Designing a minibinder against an N-acetyltransferase domain-containing protein

The site on this N-acetyltransferase domain-containing protein posed a mixed chemical problem. Loops rich in glycine, proline and aliphatic residues lay beside charged helices, so a binder had to cover nonpolar surface while finding partners for any polar groups it shielded from water. The starting design was a helical minibinder of 68 residues. All structures here were modelled, and all effects on binding were computed from them rather than measured.

Target sequence: MEHLIRPVRAGEWRKVRDLRLLALRDPAAPVAFLETYENAASKSDEFWQDRAEGSAAPGGPVRQFIAEGPDGDWAGSVTVMIEEPGTPGVLGVGPSVRQAHLVGVFVRAEHRGTGITEALFSAAVDWARAPEGEGAGVERVRLFVHEDNPRAEAFYRKFGFVPSGEVAPVPGDPGAREREMVLERAAA

Starting binder: MNNREALMYFILKWKKDHSDNLTPEQIQEILEFLLIIADIVEKKQGSPATVKEHEQIVEMYLILKRYN

Folding the sequences together gives this model.
């Protein structure tokens, strides 16, 4: 069945919450996400309303994309965060230019290998690179991949991400590392 | 006072100044995050992280926990 890829709407906070909690129970969660199921499940309705609003805000620095099936169920999600230069940056790896950072990558197990992840990434990248007013107007798109997540890394490489050479520590597991990977636009 | 105690004092002051509803568990997570990231920042820039940079690290941690 065909899924619709679209930004979340602010009023959809219950579905945002439910998909996030589902992602945090996935076996890959320890190497995919910073948050834990227990902490996220303890959050108030107001927390989830604020998160959905922040992920949907026109002109805001965060945009969440979801894959919606014909029955209205969400198969997966990716979130884009716009980063400004001159800040410490994610995990101590600060951006040198205004850029997009993909986080919160999740697709339900029954929908993996169906092209949904590629469609989510394409929508996120297209929005990041679209001119300001229509998108974020940035060229550089990055993500971090945990050293113990080779399946995700393989997908990112196939999609077009390459290691930048930057690595970051994993909070809560100082012996572990995440690698920065960048999707740069081809020369016009 | 030692660096851990100074950072704990900073976090508690930040919480009060921003009227943030941080739990004791979240405060400990932020402390551990600050210890790691402020050290990385210092090594990369060649000088201690400033008060403003500590504030940015706390805000970044909260954003990451929210969305990643």
């Amino acid at each position: 069945m065909e899924h619709l890829i679209r930004p979340v709407r602010a009023g959809e906070w219950r579905k945002v919450r439910d998909l996030r909690l589902l992602a945090l129970r996935d076996p890959a969660a320890p190497v995919a996400f910073l948050e834990t199921y227990e902490n996220a499940a303890s959050k108030s309705d107001e927390f989830w309303q604020d998160r959905a609003e922040g992920s949907a805000a026109p002109g805001g620095p965060v945009r969440q994309f979801i894959a919606e099936g014909p029955d209205g169920d969400w198969a997966g999600s990716v979130t884009v965060m716009i980063e400004e230069p001159g800040t410490p940056g994610v995990l101590g790896v600060g951006p040198s230019v205004r850029q997009a950072h993909l986080v919160g990558v999740f697709v339900r197990a029954e929908h993996r290998g169906t092209g949904i992840t590629e469609a989510l990434f394409s929508a996120a990248v297209d929005w990041a690179r679209a001119p300001e007013g229509e998108g974020a107007g940035v060229e550089r798109v990055r993500l971090f991949v945990h050293e113990d997540n080779p399946r995700a890394e393989a997908f990112y490489r196939k999609f077009g991400f390459v290691p930048s050479g930057e690595v970051a520590p994993v909070p809560g597991d100082p012996g572990a590392r995440e690698r920065e990977m960048v999707l740069e636009r081809a020369a016009a | 006072m030692n660096n851990r105690e100074a950072l704990m004092y900073f976090i508690l002051k930040w919480k009060k100044d921003h009227s943030d509803n941080l739990t004791p568990e979240q405060i400990q997570e932020i402390l551990e995050f600050l210890l790691i990231i402020a050290d990385i920042v210092e090594k990369k820039q060649g000088s201690p992280a400033t008060v403003k940079e500590h504030e940015q690290i706390v805000e970044m941690y909260l954003i990451l926990k929210r969305y990643n």

Each variant carried one mutation and was compared with the template, meaning the best design up to that point.

With tyrosine in place of Lys65, in its third helix, the binder's predicted affinity rose sharply. The lysine had formed a salt bridge with target Glu35. Tyrosine gave this up but still lay against target Leu34 and Glu35 and kept a backbone hydrogen bond to target Arg20. Elsewhere, binder Asp20, Asn21 and Gln26 gained polar links to target Lys43, Ser42 and Asn39, respectively, so the benefit may have come partly from better seating of the whole binder. This variant became the template.

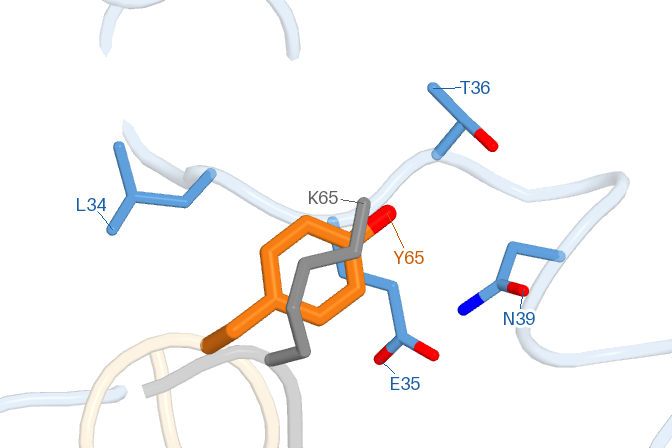
Tyrosine (orange) in place of binder Lys65 (gray), with target Leu34, Glu35, Thr36 and Asn39 in blue. Dashes in these pictures mark polar contacts in a single prediction; a bond that most other predictions lack is treated as absent in the text.

In the variant with arginine in place of Ser47, the modelled interaction was preserved. Neither side chain made lasting contact with the target from this binder loop, which probably left the added charge little to act on. The template kept its serine.

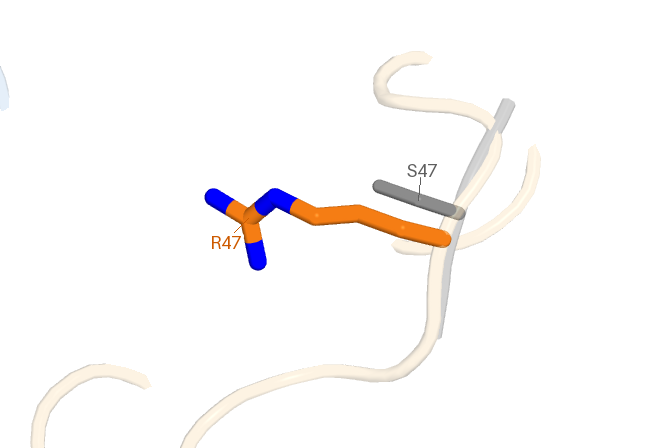
Arginine in place of binder Ser47, with no target residue near enough to show.

When aspartate was introduced in place of Tyr67, in the third helix, predicted binding declined. The ring had rested against target Arg51, Val62 and Thr79. Aspartate instead touched target Phe47 and made a backbone hydrogen bond to Arg51, and the binder shifted. Losing the ring and placing a negative charge near target Glu35 probably both contributed. The mutation was dropped.

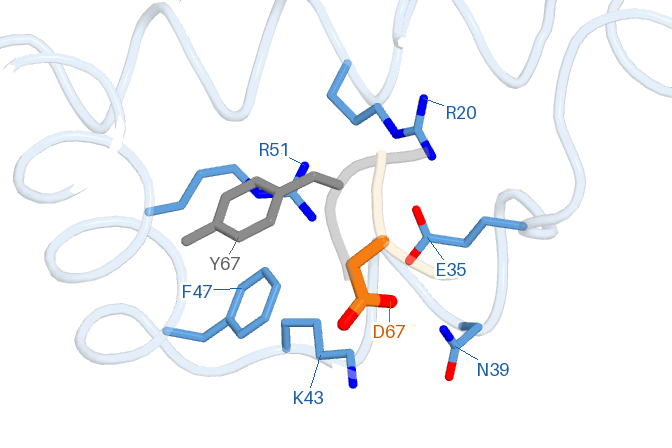
Aspartate in place of binder Tyr67, with the old binder overlaid on the new pose, near target Glu35, Phe47 and Arg51.

Due to serine in place of Val41, in the second helix, the computed interaction was undermined. Valine had sat against target Pro88, which serine only grazed. A small hydroxyl-bearing side chain was presumably a poorer match for the hydrocarbon ring of proline, and valine stayed.

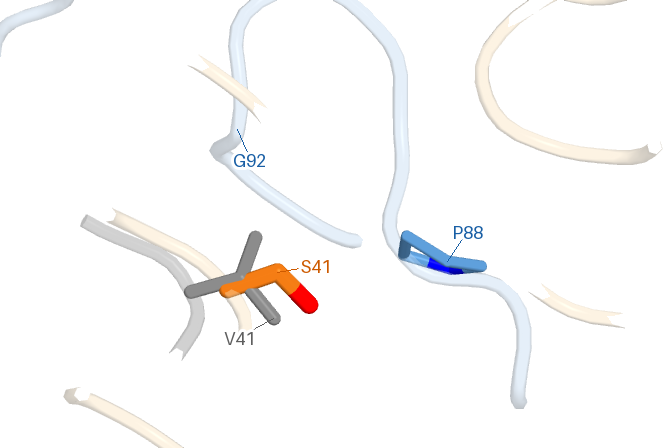
Serine in place of binder Val41, beside target Pro88 and Gly92.

The variant with asparagine in place of Gln26 was predicted to be about as good a binder as the template. Glutamine had reached from the second helix to hydrogen-bond with target Asn39, whereas the shorter amide scarcely met it. That bond may have been worth little, or been offset by new contacts such as a hydrogen bond from binder Tyr65 to the same residue. The template was unchanged.

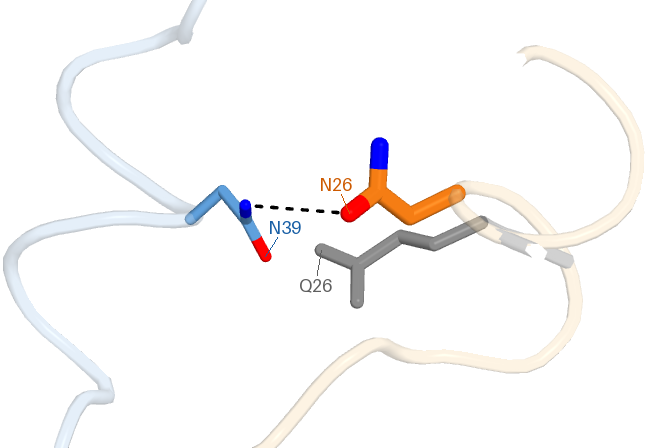
Asparagine in place of binder Gln26, beside target Asn39.

With threonine in place of Gln56, in the third helix, the binder's expected affinity held steady. Both residues leaned on target Pro88, suggesting that the smaller polar side chain offered enough surface there. The mutation was not carried forward.

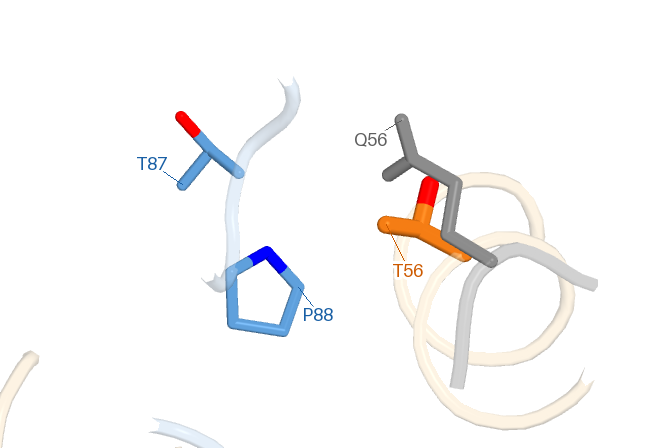
Threonine in place of binder Gln56, near target Thr87 and Pro88.

In the variant with leucine in place of Ile57, the next residue along, the modelled interaction was weakened. Leucine still met target Pro88, but binder Gln56 lost its contact with that proline. Because the two side chains are isomers, the cost probably came from branching and fit. Isoleucine was retained.

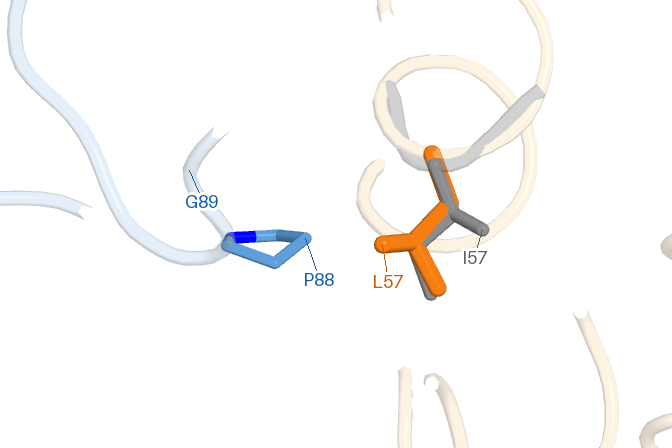
Leucine in place of binder Ile57, near target Pro88 and Gly89.

When leucine was introduced in place of Met60, a turn further along the third helix, predicted binding improved. Both side chains covered target Gly89 and Val90, and binder Leu64 lost a contact with target Met81, so the contacts did not explain the gain. The less flexible leucine may have been cheaper to immobilize against the loop. This variant, which also carried Tyr65, became the template.

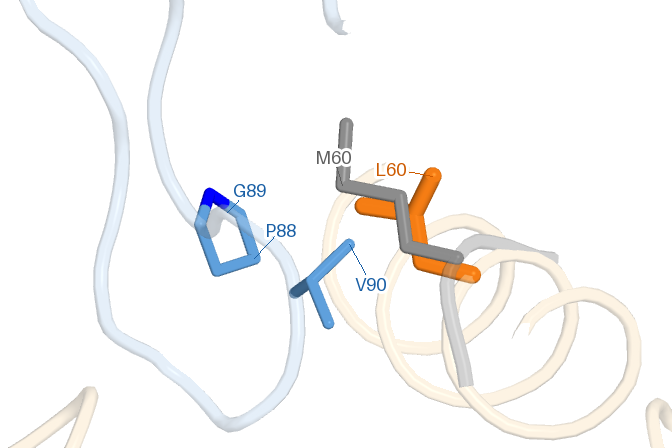
Leucine in place of binder Met60, beside target Pro88, Gly89 and Val90.

Due to methionine in place of Asn68, the binder's C-terminal residue, the computed interaction was severely undermined. Asparagine had paired its backbone with those of target Leu34 and Glu35 and hydrogen-bonded to the backbone of target Gly104. Methionine touched target Leu34 and Val103 and made a backbone hydrogen bond to Arg20, but lost those earlier bonds. The side-chain amide probably helped hold the terminus in position, and asparagine stayed.

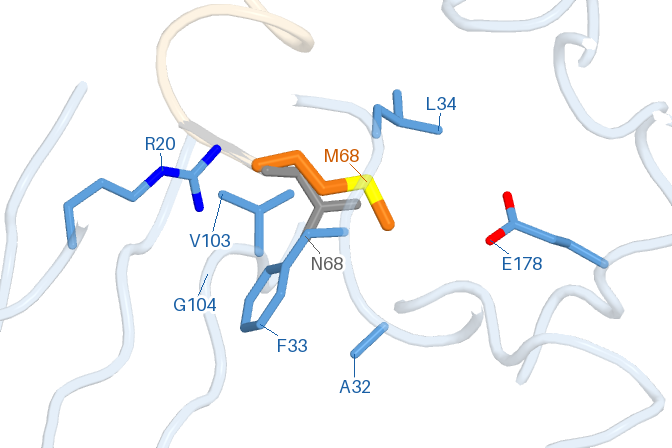
Methionine in place of binder Asn68, among target residues including Arg20, Leu34, Val103 and Gly104.

The variant with lysine in place of Asp20, in a binder loop, was predicted to be a far worse binder than the template. Aspartate had formed a salt bridge with target Lys43, while lysine found no stable partner and was probably repelled. Binder Tyr65 also lost its contacts with target Arg20, Leu34 and Glu35, suggesting that the disturbance spread. The mutation was discarded.

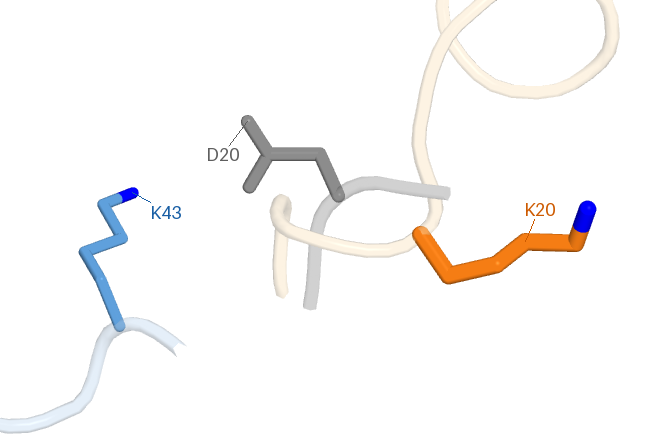
Lysine in place of binder Asp20, near target Lys43.

With asparagine in place of Tyr61, in the third helix, the binder's predicted affinity fell. The ring had spanned target Leu91 and Pro171. Asparagine traded that packing for a hydrogen bond to the Leu91 backbone, apparently an insufficient return, and binder Leu60 parted from target Val90. The template kept tyrosine.

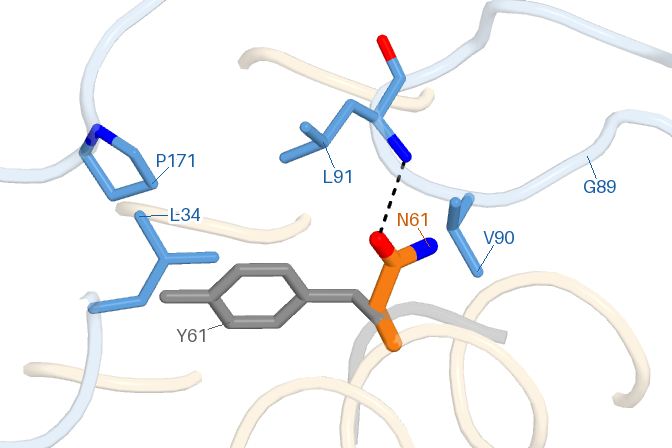
Asparagine in place of binder Tyr61, near target Val90, Leu91 and Pro171.

In the variant with isoleucine in place of Tyr61, the modelled interaction was greatly weakened. Isoleucine only brushed target Leu91 and no longer reached Pro171, while binder Phe33 and Tyr65 also lost contacts. Hydrophobicity alone therefore seemed inadequate here. Isoleucine had neither the reach of tyrosine nor the compensating hydrogen bond of asparagine, which may explain the larger penalty. Tyrosine again stayed.

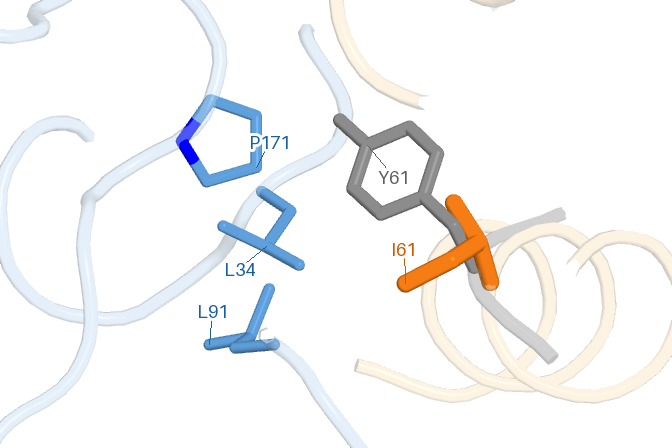
Isoleucine in place of binder Tyr61, near target Leu34, Leu91 and Pro171.

When threonine was introduced in place of Ile40, in the second helix, predicted binding declined. Isoleucine had rested on target Pro169, but threonine made no persistent contact. Both branch at the beta carbon, so the loss probably reflected threonine's shorter reach and greater polarity. It was not adopted.

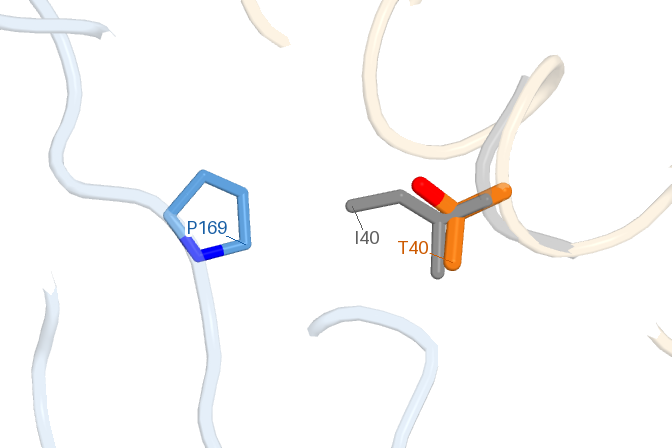
Threonine in place of binder Ile40, near target Pro169.

Due to serine in place of Leu64, in the third helix, the computed interaction was badly undermined. Leucine had nestled among target Leu34, Val90 and Leu91, of which serine reached only Val90, probably leaving a nonpolar hollow unfilled. Binder Asn68 also lost its hydrogen bond to target Gly104. Leucine was retained.

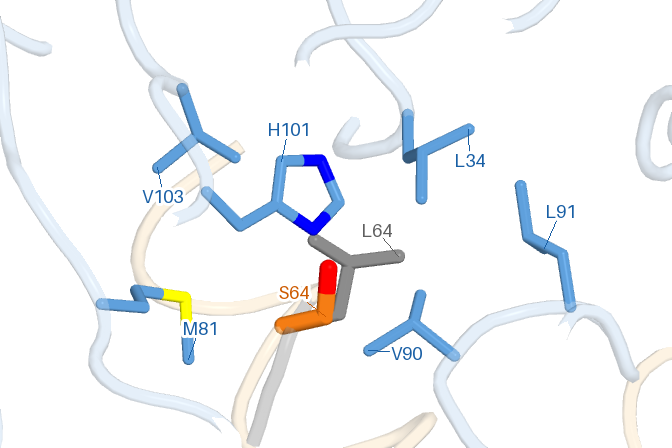
Serine in place of binder Leu64, among target Leu34, Met81, Val90, Leu91, His101 and Val103.

The variant with leucine in place of Glu53, also in the third helix, was predicted to be a far worse binder than the template. Glutamate had lain against target Pro88, but the variant could not be placed reliably on the target, so no particular contact could be blamed. The mutation was dropped.

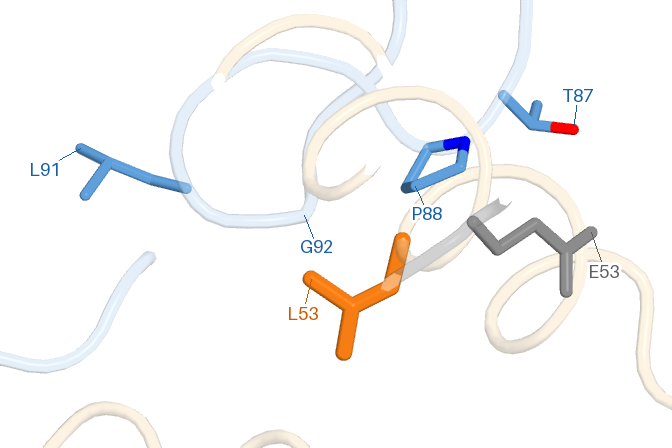
Leucine in place of binder Glu53, overlaid on the earlier design's pose, near target Thr87, Pro88, Leu91 and Gly92.

The best design overall carried tyrosine in place of Lys65 and leucine in place of Met60. It was predicted to bind far better than the starting design, and its interface was modelled with confidence.

Final binder: MNNREALMYFILKWKKDHSDNLTPEQIQEILEFLLIIADIVEKKQGSPATVKEHEQIVELYLILYRYN

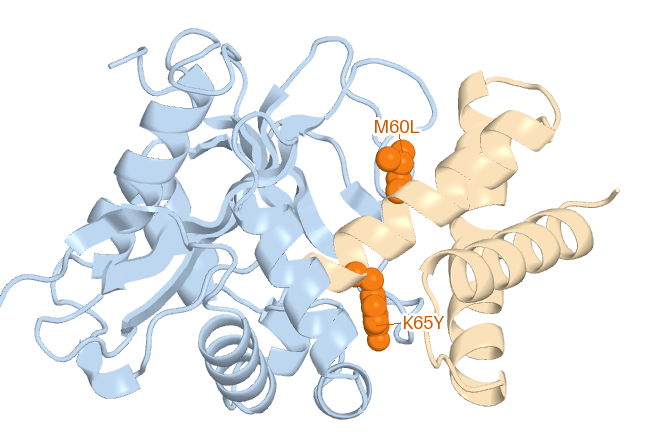
The final complex, with the target pale blue, the binder pale orange, and binder Leu60 and Tyr65 as orange spheres.

The predictions favored a binder that covered the target's Pro88 to Leu91 loop, Leu34 and the Pro169 to Pro171 stretch with closely fitting nonpolar surface. On the binder, that meant leucine at 60 and 64, isoleucine at 40 and 57, valine at 41 and the long aromatic side chain of Tyr61. Binder Phe33, Ile36 and Ile37 also lined this face but were not varied. Near the binder's C terminus, the predictions preferred tyrosine at 65 and 67, with Asn68 hydrogen-bonding to the target backbone. They also favored an acidic residue at binder position 20, opposite target Lys43, and keeping binder Glu53, although its role was unclear.

Binder positions 26, 47 and 56 each tolerated the one mutation tried. The changes that the predictions disfavored were shrinking the packing residues or making them polar, replacing the terminal asparagine with a nonpolar residue, and setting like charges beside target Glu35 or Lys43.